# Designing an antibody Fv against an Alicyclobacillaceae eL8/eL30/eS12/Gadd45-domain protein

An arginine in a helix dominates this site: a glutamate comes just before it in the sequence, and other arginines lie nearby. Any binder landing here must satisfy clustered positive charge without repelling the acid beside it. The target is a ribosomal protein eL8/eL30/eS12/Gadd45 domain-containing protein from Alicyclobacillaceae, and the binder is an antibody Fv made of VH and VL. All structures here are models, and every shift in binding is a computed prediction, not a measurement.

Target sequence: MYQRVKKQQRRTVGTSSTLRAIERDRISEVYIARDVDRHVLNPVIAICKEKGVKINWVDCQGALGAACGMKLATSTVGFLRDDV

Starting Fv: VH: EVQLVESGGGLVQPGGSLRLSCAASGFTIYTYWMHWVRQAPGKGLEWVASILAKYGFQSYADSVKGRFTISADTSKNTAYLQMNSLRAEDTAVYYCARGEGSSLSKRGDGTGMDYWGQGTLVTVSS VL: DIQMTQSPSSLSASVGDRVTITCRASQSVDDDLAWYQQKPGKAPKLLIYSATKLQSGVPSRFSGSRSGTDFTLTISSLQPEDFATYYCQQDYGDYTFGQGTKVEIK

Predicted starting complex, target first:
Amino acid sequence: MYQRVKKQQRRTVGTSSTLRAIERDRISEVYIARDVDRHVLNPVIAICKEKGVKINWVDCQGALGAACGMKLATSTVGFLRDDV
Amino acid sequence: EVQLVESGGGLVQPGGSLRLSCAASGFTIYTYWMHWVRQAPGKGLEWVASILAKYGFQSYADSVKGRFTISADTSKNTAYLQMNSLRAEDTAVYYCARGEGSSLSKRGDGTGMDYWGQGTLVTVSS
Amino acid sequence: DIQMTQSPSSLSASVGDRVTITCRASQSVDDDLAWYQQKPGKAPKLLIYSATKLQSGVPSRFSGSRSGTDFTLTISSLQPEDFATYYCQQDYGDYTFGQGTKVEIK
Repeated sequence: MYQRVKKQQRRTVGTSSTLRAIERDRISEVYIARDVDRHVLNPVIAICKEKGVKINWVDCQGALGAACGMKLATSTVGFLRDDV
Repeated sequence: EVQLVESGGGLVQPGGSLRLSCAASGFTIYTYWMHWVRQAPGKGLEWVASILAKYGFQSYADSVKGRFTISADTSKNTAYLQMNSLRAEDTAVYYCARGEGSSLSKRGDGTGMDYWGQGTLVTVSS
Repeated sequence: DIQMTQSPSSLSASVGDRVTITCRASQSVDDDLAWYQQKPGKAPKLLIYSATKLQSGVPSRFSGSRSGTDFTLTISSLQPEDFATYYCQQDYGDYTFGQGTKVEIK
């Protein structure tokens, strides 16, 4: 559901920043687009599995980017935890 | 004791290739971010590339994307920077640095680049 | 792309002076900012990480602070060994360095 992404202002956008925030225990859940090459997603999936971070799958990276108010597509969005 | 030793620098012609090595000791690179940072003569520091071998994640500065490849051989505890299609503006001292450690428990210790090698000079000149 | 803008580009100071160097991020980077010292011909040395945390073995005269996207490195009483170039670096998105601040003898 892209509406939850639109409402969440405390977030990371992009694979690199999201991965680092997950490593630093700042992320409660992630949104990952299905229409992205698996090799791009595998590192984020692996760290989410290891850290117990919930993955929410969405259909399209273009729509995910638009939900964040961006002109460009994004494959990955992380929701920052309230206590960080 | 944590040590990083770069090697593989030298003189190369434009369009050429070179591979840098960063031999690490005193820790395993598998669970640490490893970085390459360069400094052109008389200029500031420029981040080049990073790898976290545990998750197979690499990232690159826009200036080197498509030309440079960072990799790691955890059995040799060594990181590499393969540099292709070299240009004059790639001339620099290349440093290897250790970054943040990966942890499953709590946020780890320091997040900065806490150990650096002494650098290896790459000169791209006709 | 996150840009880090340091100011000033250089400054002259005397031993004992209080020195401040500012770094501004082009967007929020949380506390994900580090400060490095570099002397000529040497590798950089980490001083401050996570905006305000002092690296082990670094003298307590060094401190870091944050106000929004503005970060400050302070040297409370400049020593002869502190004449060097200082860099900020964000590690929120990728690893962008500021352009550096050279601290010279007055």

Numbering runs sequentially along each chain. The arginine is the target's Arg24, with Glu23 before it and Arg20 and Arg26 close by. In the starting model, VL Asp32 and Asp91 form salt bridges with Arg24, and VL Tyr95 packs on Arg20. VH Trp33 covers Leu19, Arg20 and Glu23. VH Tyr55 and Phe57 cover a greasier area around the target's Pro43, Ala46 and Ile47, while VH Lys54 pairs with Glu50.

## 1. VH Trp33→Ile, Tyr55→Trp and Glu100→Pro

Made together in the three VH CDRs, these mutations are predicted to be very harmful, and the template stays as it was. Trp33 packs on the target's Leu19, Arg20 and Glu23 and hydrogen-bonds to Glu23. Tyr55 packs on Ala46 and Ile47 and hydrogen-bonds to Glu50. Glu100 bridges to Arg24 but sits near the like-charged Glu23. The variant has no reliable modelled placement, so its new contacts cannot be read. Proline cannot replace glutamate's charge, which may contribute, but the three effects are not separable.

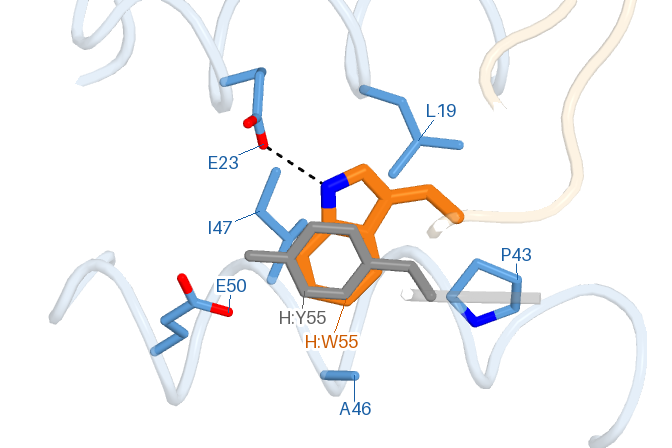
VH Tyr55→Trp near the target's Ala46, Ile47 and Glu50, with the old side chain gray, the new one orange and target residues blue. Each close-up shows one of several predicted models, with close polar atoms joined by dashes; the text goes by what most predictions agree on, which may be fewer bonds.

## 2. VL Asp30→Gly

This single CDR-L1 mutation is computed to be favorable, and Gly30 enters the template. Asp30 makes only slight contact with the target's Arg26, and Gly30 makes no lasting contact at all. Losing an acid near an arginine would not normally be expected to help, so the contacts do not explain the gain.

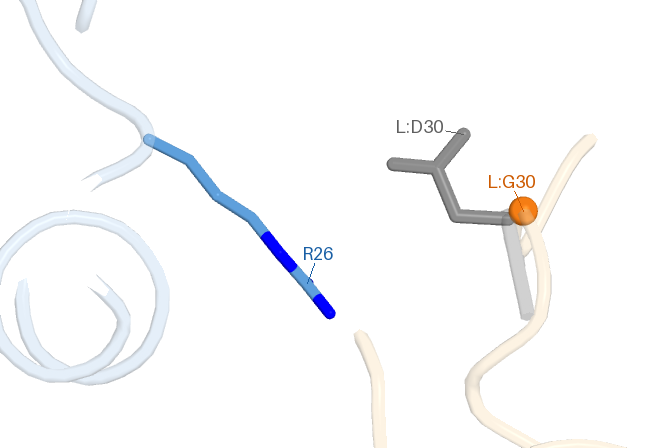
VL Asp30→Gly, with the target's Arg26.

## 3. VH Tyr55→Leu and Phe57→Leu, with VL Asp32→Glu

The modelled interface deteriorates severely with this trio, and none of it is kept. In the template, Tyr55 packs on the target's Pro43, Ala46 and Ile47 and hydrogen-bonds to Glu50. Phe57 lies on Thr15, Ser16, Leu19 and Pro43, and VL Asp32 bridges to Arg24 and Arg26. The variant's pose is too uncertain to show what replaces these contacts. Leucine is greasy but lacks tyrosine's hydroxyl and both aromatic rings, a plausible part of the loss. Glutamate keeps the charge of Asp32, yet its own effect stays hidden.

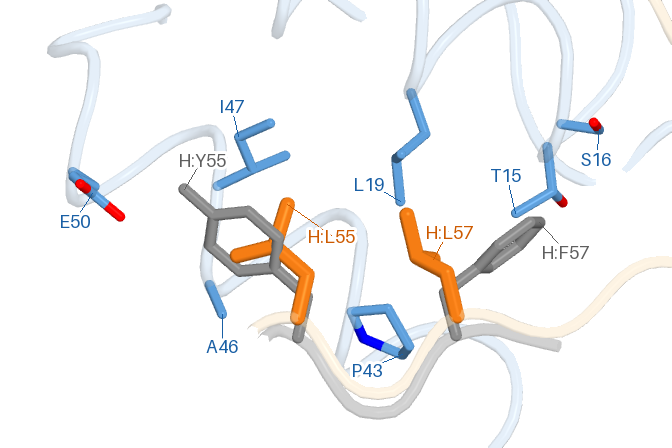
VH Phe57→Leu and Tyr55→Leu laid onto the earlier design's pose, near the target's Leu19, Pro43, Ile47 and Glu50.

## 4. VH Trp33→Arg and Ser59→Gly, with VL Asp32→Tyr

This combination is expected to reduce affinity greatly, so the template is unchanged. Trp33 again starts with its packing on the target's Leu19, Arg20 and Glu23, and Asp32 with its bridges to Arg24 and Arg26. Ser59, in CDR-H2, only grazes Ser16. No dependable pose emerges for the variant. Tyrosine has no negative charge to offer the two arginines, which probably hurts, though the other two changes may share the blame.

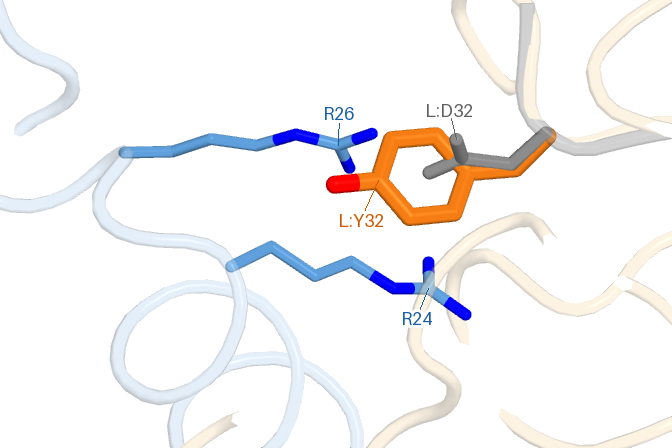
VL Asp32→Tyr laid onto the earlier design's pose, with the target's Arg24 and Arg26.

## 5. VH Ser59→Thr and Ser102→Arg

Together these mutations are predicted to be helpful, and both join the template. Thr59 gains a hydrogen bond to the target's Ser16, where Ser59 had only a glancing contact. Ser102, in CDR-H3, gives up its hydrogen bond to Glu23, and Arg102 finds no stable partner on the target. Trp33 also stops packing on Glu23. The new Thr59 bond may account for some of the benefit, but nothing here separates the two changes.

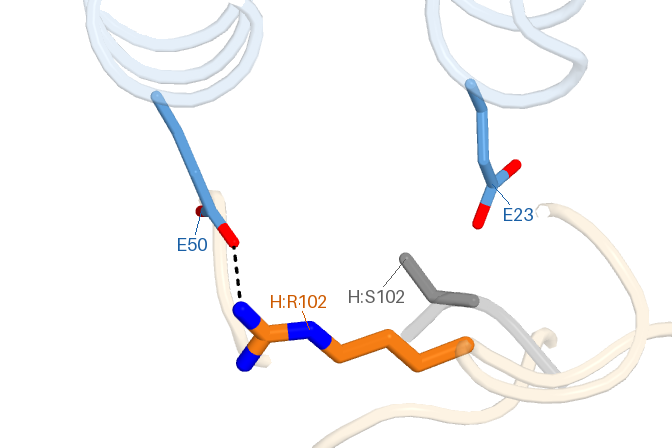
VH Ser102→Arg, with the target's Glu23 and Glu50.

## 6. VH Gly110→Asn, with VL Tyr92→Thr and Tyr95→Trp

As a set, these are computed to be favorable, and all three are carried forward. Trp95, in CDR-L3, still packs on the target's Arg20, as Tyr95 did. Thr92 loses the backbone hydrogen bond to Arg20 and lightly brushes Ser17, Arg20, Arg24 and Arg26 instead. Asn110, in CDR-H3, has no steady contact here, whereas Gly110 was slightly in touch with Arg24. Elsewhere, VH Glu100 gains a salt bridge with Arg20. A larger aromatic ring over an arginine is a reasonable source of benefit, but the credit belongs to the set.

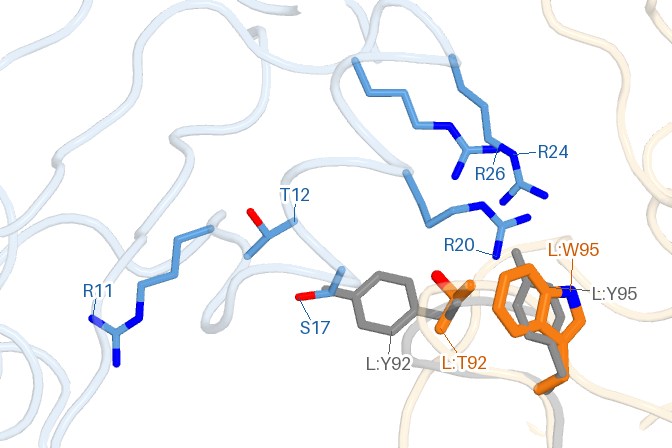
VL Tyr92→Thr and Tyr95→Trp, near the target's Arg20, Arg24 and Arg26.

## 7. VH Gly56→Asn and Glu100→Arg

The modelled interface improves with this pair, and both residues enter the template. Asn56, in CDR-H2, makes the same faint contact with the target's Pro43 as Gly56. Glu100 gives up salt bridges with Arg20 and Arg24, but also its uneasy closeness to Glu23; Arg100 has no settled contact. Meanwhile VH Ser103 gains a hydrogen bond to Glu23, and Leu104 extends its packing to Glu23 and Ile47. Thr59's bond to Ser16 and VL Asp91's backbone bond to Arg20 disappear, as does a like-charge approach between Arg102 and Lys51. Relief of the repulsion between Glu100 and Glu23 may help offset the lost bridges.

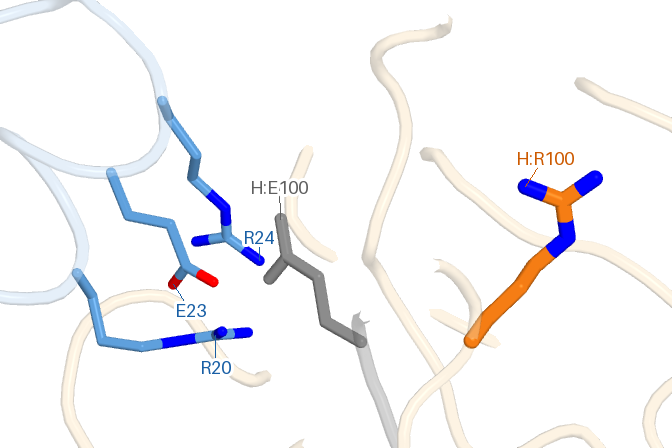
VH Glu100→Arg, with the target's Arg20, Glu23 and Arg24.

## 8. VH Phe57→Trp, with VL Trp95→Lys

This pair is predicted to be strongly harmful, and neither mutation is kept. Trp57 still packs on the target's Leu19 and Pro43 but loses Thr15 and Ser16. VL Lys95 replaces packing on Arg20 with a like charge beside it. VH Trp33 also loses its packing on Leu19 and Arg20, and Leu104 its packing on Glu50. New contacts from Asn110 to Arg20 and from VL Asp32 to Arg24 do not compensate. Repulsion between lysine and arginine is a likely contributor, though Trp57 cannot be cleared.

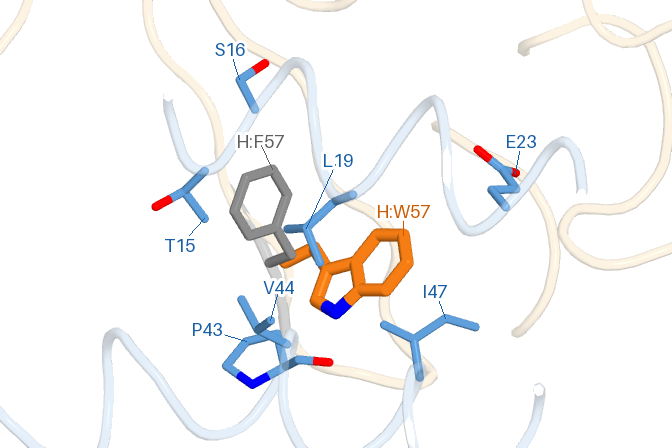
VH Phe57→Trp, near the target's Thr15, Ser16, Leu19 and Pro43.

## 9. VL Asp91→Gly

On its own, this CDR-L3 mutation is expected to reduce affinity drastically, and Asp91 stays in the template. Asp91 forms salt bridges with the target's Arg20 and Arg24, and its backbone hydrogen-bonds to Arg24. With Gly91 the model cannot settle on a pose. Glycine has no side-chain charge to answer the two arginines, the most likely reason for the loss, and no second mutation confuses the reading.

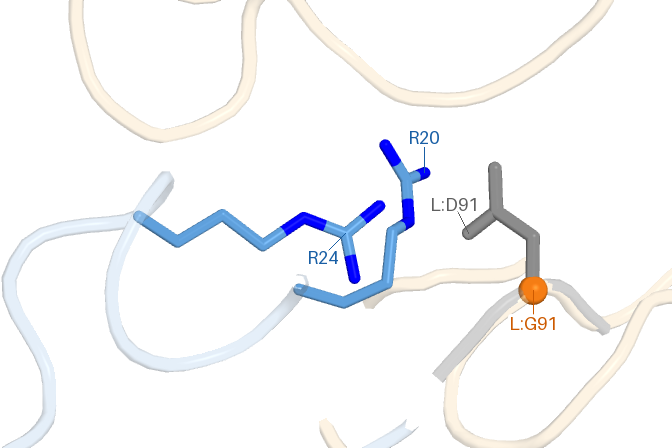
VL Asp91→Gly laid onto the earlier design's pose, with the target's Arg20 and Arg24.

## 10. VH Thr111→Lys, with VL Asp91→Ser

The pair is computed to be highly unfavorable, so the template holds. Lys111, in CDR-H3, exchanges a faint touch on the target's Arg24 for a salt bridge with Asp25. VL Ser91 keeps the backbone hydrogen bond to Arg24 but not the salt bridges to Arg20 and Arg24. The Fv also docks differently, so contacts cannot be matched one for one. Serine is polar but uncharged, which fits the loss without proving its cause.

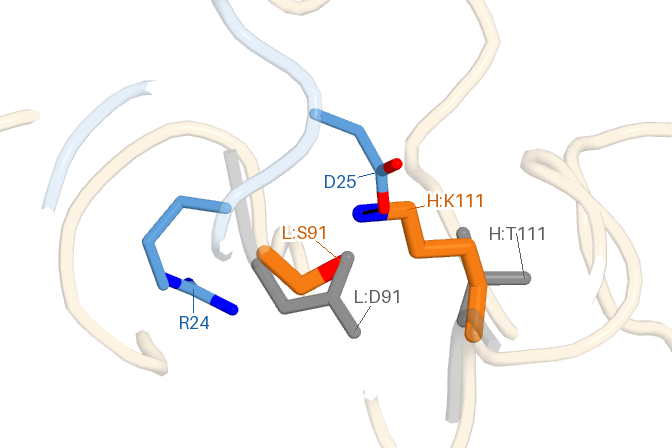
VL Asp91→Ser and VH Thr111→Lys, with the old binder laid onto the new pose, near the target's Arg24 and Asp25.

## 11. VH Lys54→Thr and Tyr55→Gly, with VL Gly93→Tyr

The modelled interface deteriorates badly with these three, and all are dropped. Lys54 pairs with the target's Glu50, and Tyr55 packs on Pro43, Ala46 and Ile47 while hydrogen-bonding to Glu50. The backbone of VL Gly93 hydrogen-bonds to Ser16. The variant's placement is unreliable. Threonine removes a positive charge facing Glu50, and glycine removes an aromatic side chain; either could matter, as could the bulk of Tyr93.

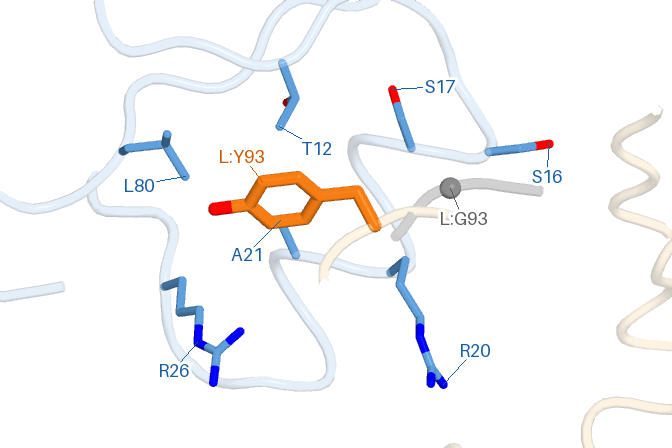
VL Gly93→Tyr, near the target's Ser16, Arg20 and Ala21.

## 12. VH Lys54→Arg and Asn110→Gly, with VL Thr92→Phe

This set is predicted to be very harmful, and the template is retained. Arg54 keeps the salt bridge with the target's Glu50. Asn110, which by now hydrogen-bonds to Glu23 and Arg24, gives way to Gly110, whose backbone bonds only to Arg24. Phe92 lightly touches Arg20 and Arg26, much as Thr92 touched its neighbors. VL Asp91 regains a backbone bond to Arg20, while VH Leu104 loses its packing on Glu50. Loss of asparagine's polar side chain may contribute, but these contacts hardly explain so large a drop.

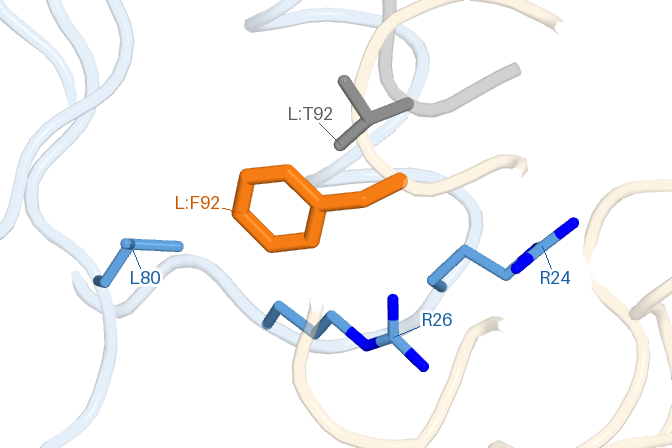
VL Thr92→Phe, near the target's Arg24, Arg26 and Leu80.

## 13. VH Leu104→Phe and Thr111→Ala

These CDR-H3 mutations are computed to be unfavorable, and neither is adopted. Leu104 packs on the target's Glu23, Ile47, Glu50 and Lys51; Phe104 only skims Glu50 and Lys51. Ala111 makes the same faint contact with Arg24 as Thr111. Ser103 loses its hydrogen bond to Glu23, although VL Asp91 gains a backbone bond to Arg20. Phenylalanine's larger, flatter side chain seems to suit this spot less well than leucine.

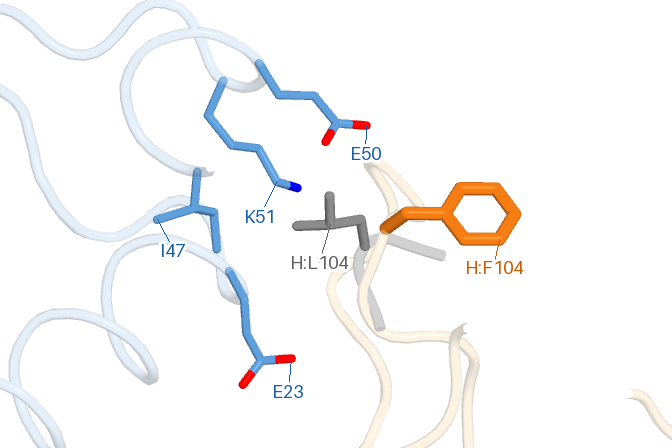
VH Leu104→Phe, with the target's Glu23, Ile47, Glu50 and Lys51.

## 14. VH Tyr55→Phe and Thr59→Met, with VL Gly93→Phe

Here affinity is expected to fall steeply, and the template does not change. Phe55 still packs on the target's Ala46 and Ile47, but loses Pro43 and the hydrogen bond to Glu50. Met59 packs on Arg20. VL Phe93 packs on Ala21, and its backbone bonds to Arg20 rather than Ser16. VL Asp91 and Thr92 gain contacts with Arg20 and Arg26, while VH Trp33 and Phe57 lose some of theirs. Phenylalanine lacks the hydroxyl that lets tyrosine hydrogen-bond, a probable but not isolated cost.

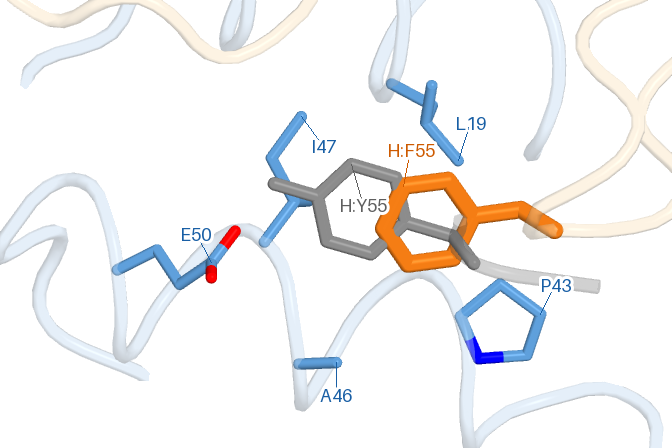
VH Tyr55→Phe, near the target's Pro43, Ala46, Ile47 and Glu50.

## 15. VH Trp33→Ala and Asn110→Glu

Both mutations are rejected, because the pair is predicted to be severely harmful. Trp33 packs on the target's Leu19 and Arg20 and hydrogen-bonds to Glu23, and Asn110 hydrogen-bonds to Glu23 and Arg24. The variant yields no trustworthy pose. Alanine is too small to replace tryptophan's packing, and Glu110 would bring negative charge toward Glu23; the two effects cannot be divided.

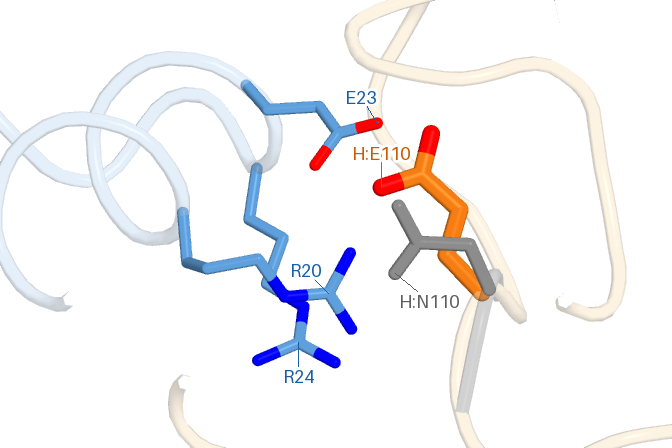
VH Asn110→Glu laid onto the earlier design's pose, with the target's Arg20, Glu23 and Arg24.

## 16. VH Asn56→Trp

This lone CDR-H2 mutation is predicted to be harmless, with no real change either way, and Asn56 remains in the template. Both side chains make only marginal contact with the target's Pro43. Because Trp56 adds no firm contact, its extra size apparently buys nothing.

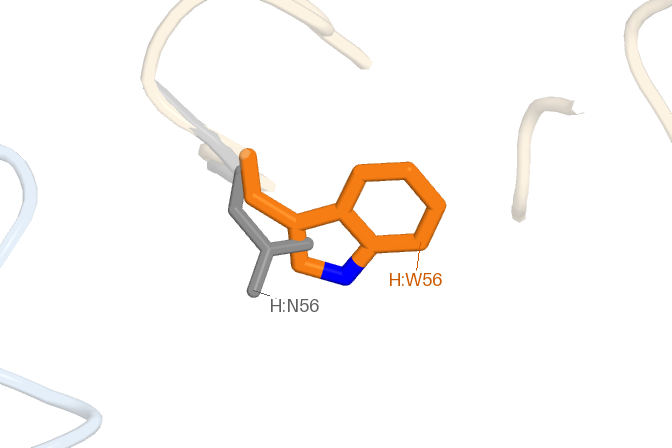
VH Asn56→Trp, with no target residue close enough to be drawn.

## 17. VH Thr111→Trp, with VL Asp94→Leu

The pair is computed to be unfavorable, and the template keeps Thr111 and Asp94. Trp111 packs on the target's Arg24, which Thr111 scarcely reached. VL Leu94 lightly touches Ser16 and Arg20, whereas Asp94 touched only Ser16. The backbones of VL Asp91 and Gly93 gain hydrogen bonds to Arg20. Judged by contacts alone this should look better, so they do not explain the decline.

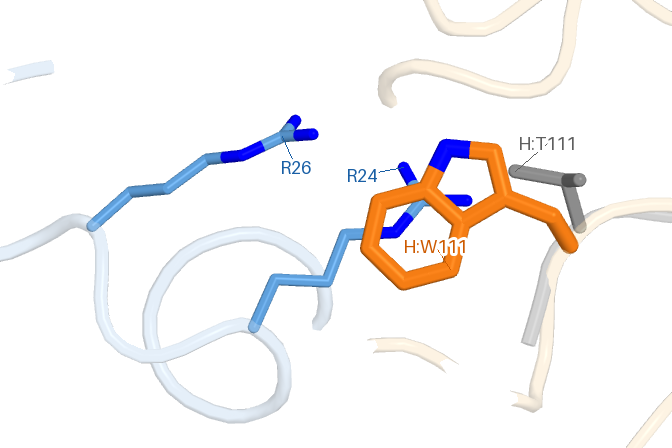
VH Thr111→Trp, with the target's Arg24 and Arg26.

## The final design

The best design is the template left by step 7, predicted to be far better than the start. It carries VH Asn56, Thr59, Arg100, Arg102 and Asn110, and VL Gly30, Thr92 and Trp95.

Final Fv: VH: EVQLVESGGGLVQPGGSLRLSCAASGFTIYTYWMHWVRQAPGKGLEWVASILAKYNFQTYADSVKGRFTISADTSKNTAYLQMNSLRAEDTAVYYCARGRGRSLSKRGDNTGMDYWGQGTLVTVSS VL: DIQMTQSPSSLSASVGDRVTITCRASQSVGDDLAWYQQKPGKAPKLLIYSATKLQSGVPSRFSGSRSGTDFTLTISSLQPEDFATYYCQQDTGDWTFGQGTKVEIK

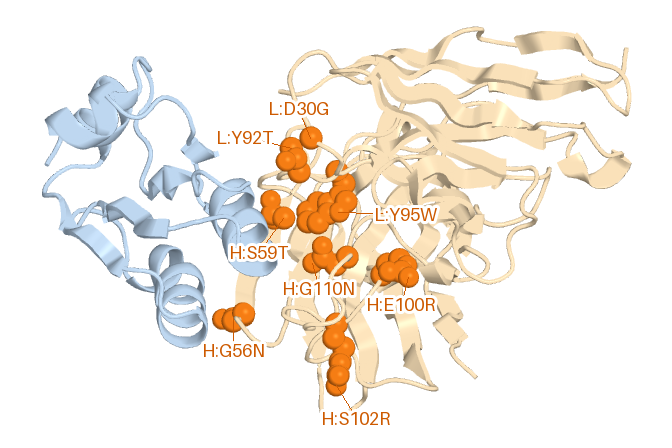
The whole final complex, with the target pale blue, the binder pale orange and side chains that differ from the start shown as orange spheres.

## What this target wants from a binder

The predictions favor an acid facing the arginines. VL Asp91 is the clearest case: Gly alone is severely harmful, and Ser fails alongside another change. VL Asp32 probably matters too, though Glu and Tyr were tried only in company. Not every nearby acid helps, since removing VL Asp30 is favorable.

The predictions also favor keeping VH Trp33, Tyr55 and Phe57. Every replacement tried there sits in a losing set, including the aromatic swaps Tyr55→Trp, Tyr55→Phe and Phe57→Trp, so aromaticity alone may not be enough. Tyrosine at 55 offers both packing and a hydrogen bond to the target's Glu50. Leu104 looks better than Phe, and Lys54 is best left to pair with Glu50, with the same caution about combined changes.

In VL, an aromatic residue at 95 suits Arg20, whereas lysine there is a poor prospect. Gly93 is best left small, as both bulky aromatics fall in losing sets. VH Asn110 appears in a winning set, while its reversal to Gly and its change to Glu appear in losing ones. VH position 56 is permissive and offers little to gain. Above all, avoid stripping the charge from Asp91, placing positive charge against Arg20, or trading away the VH aromatic residues that cover the helices.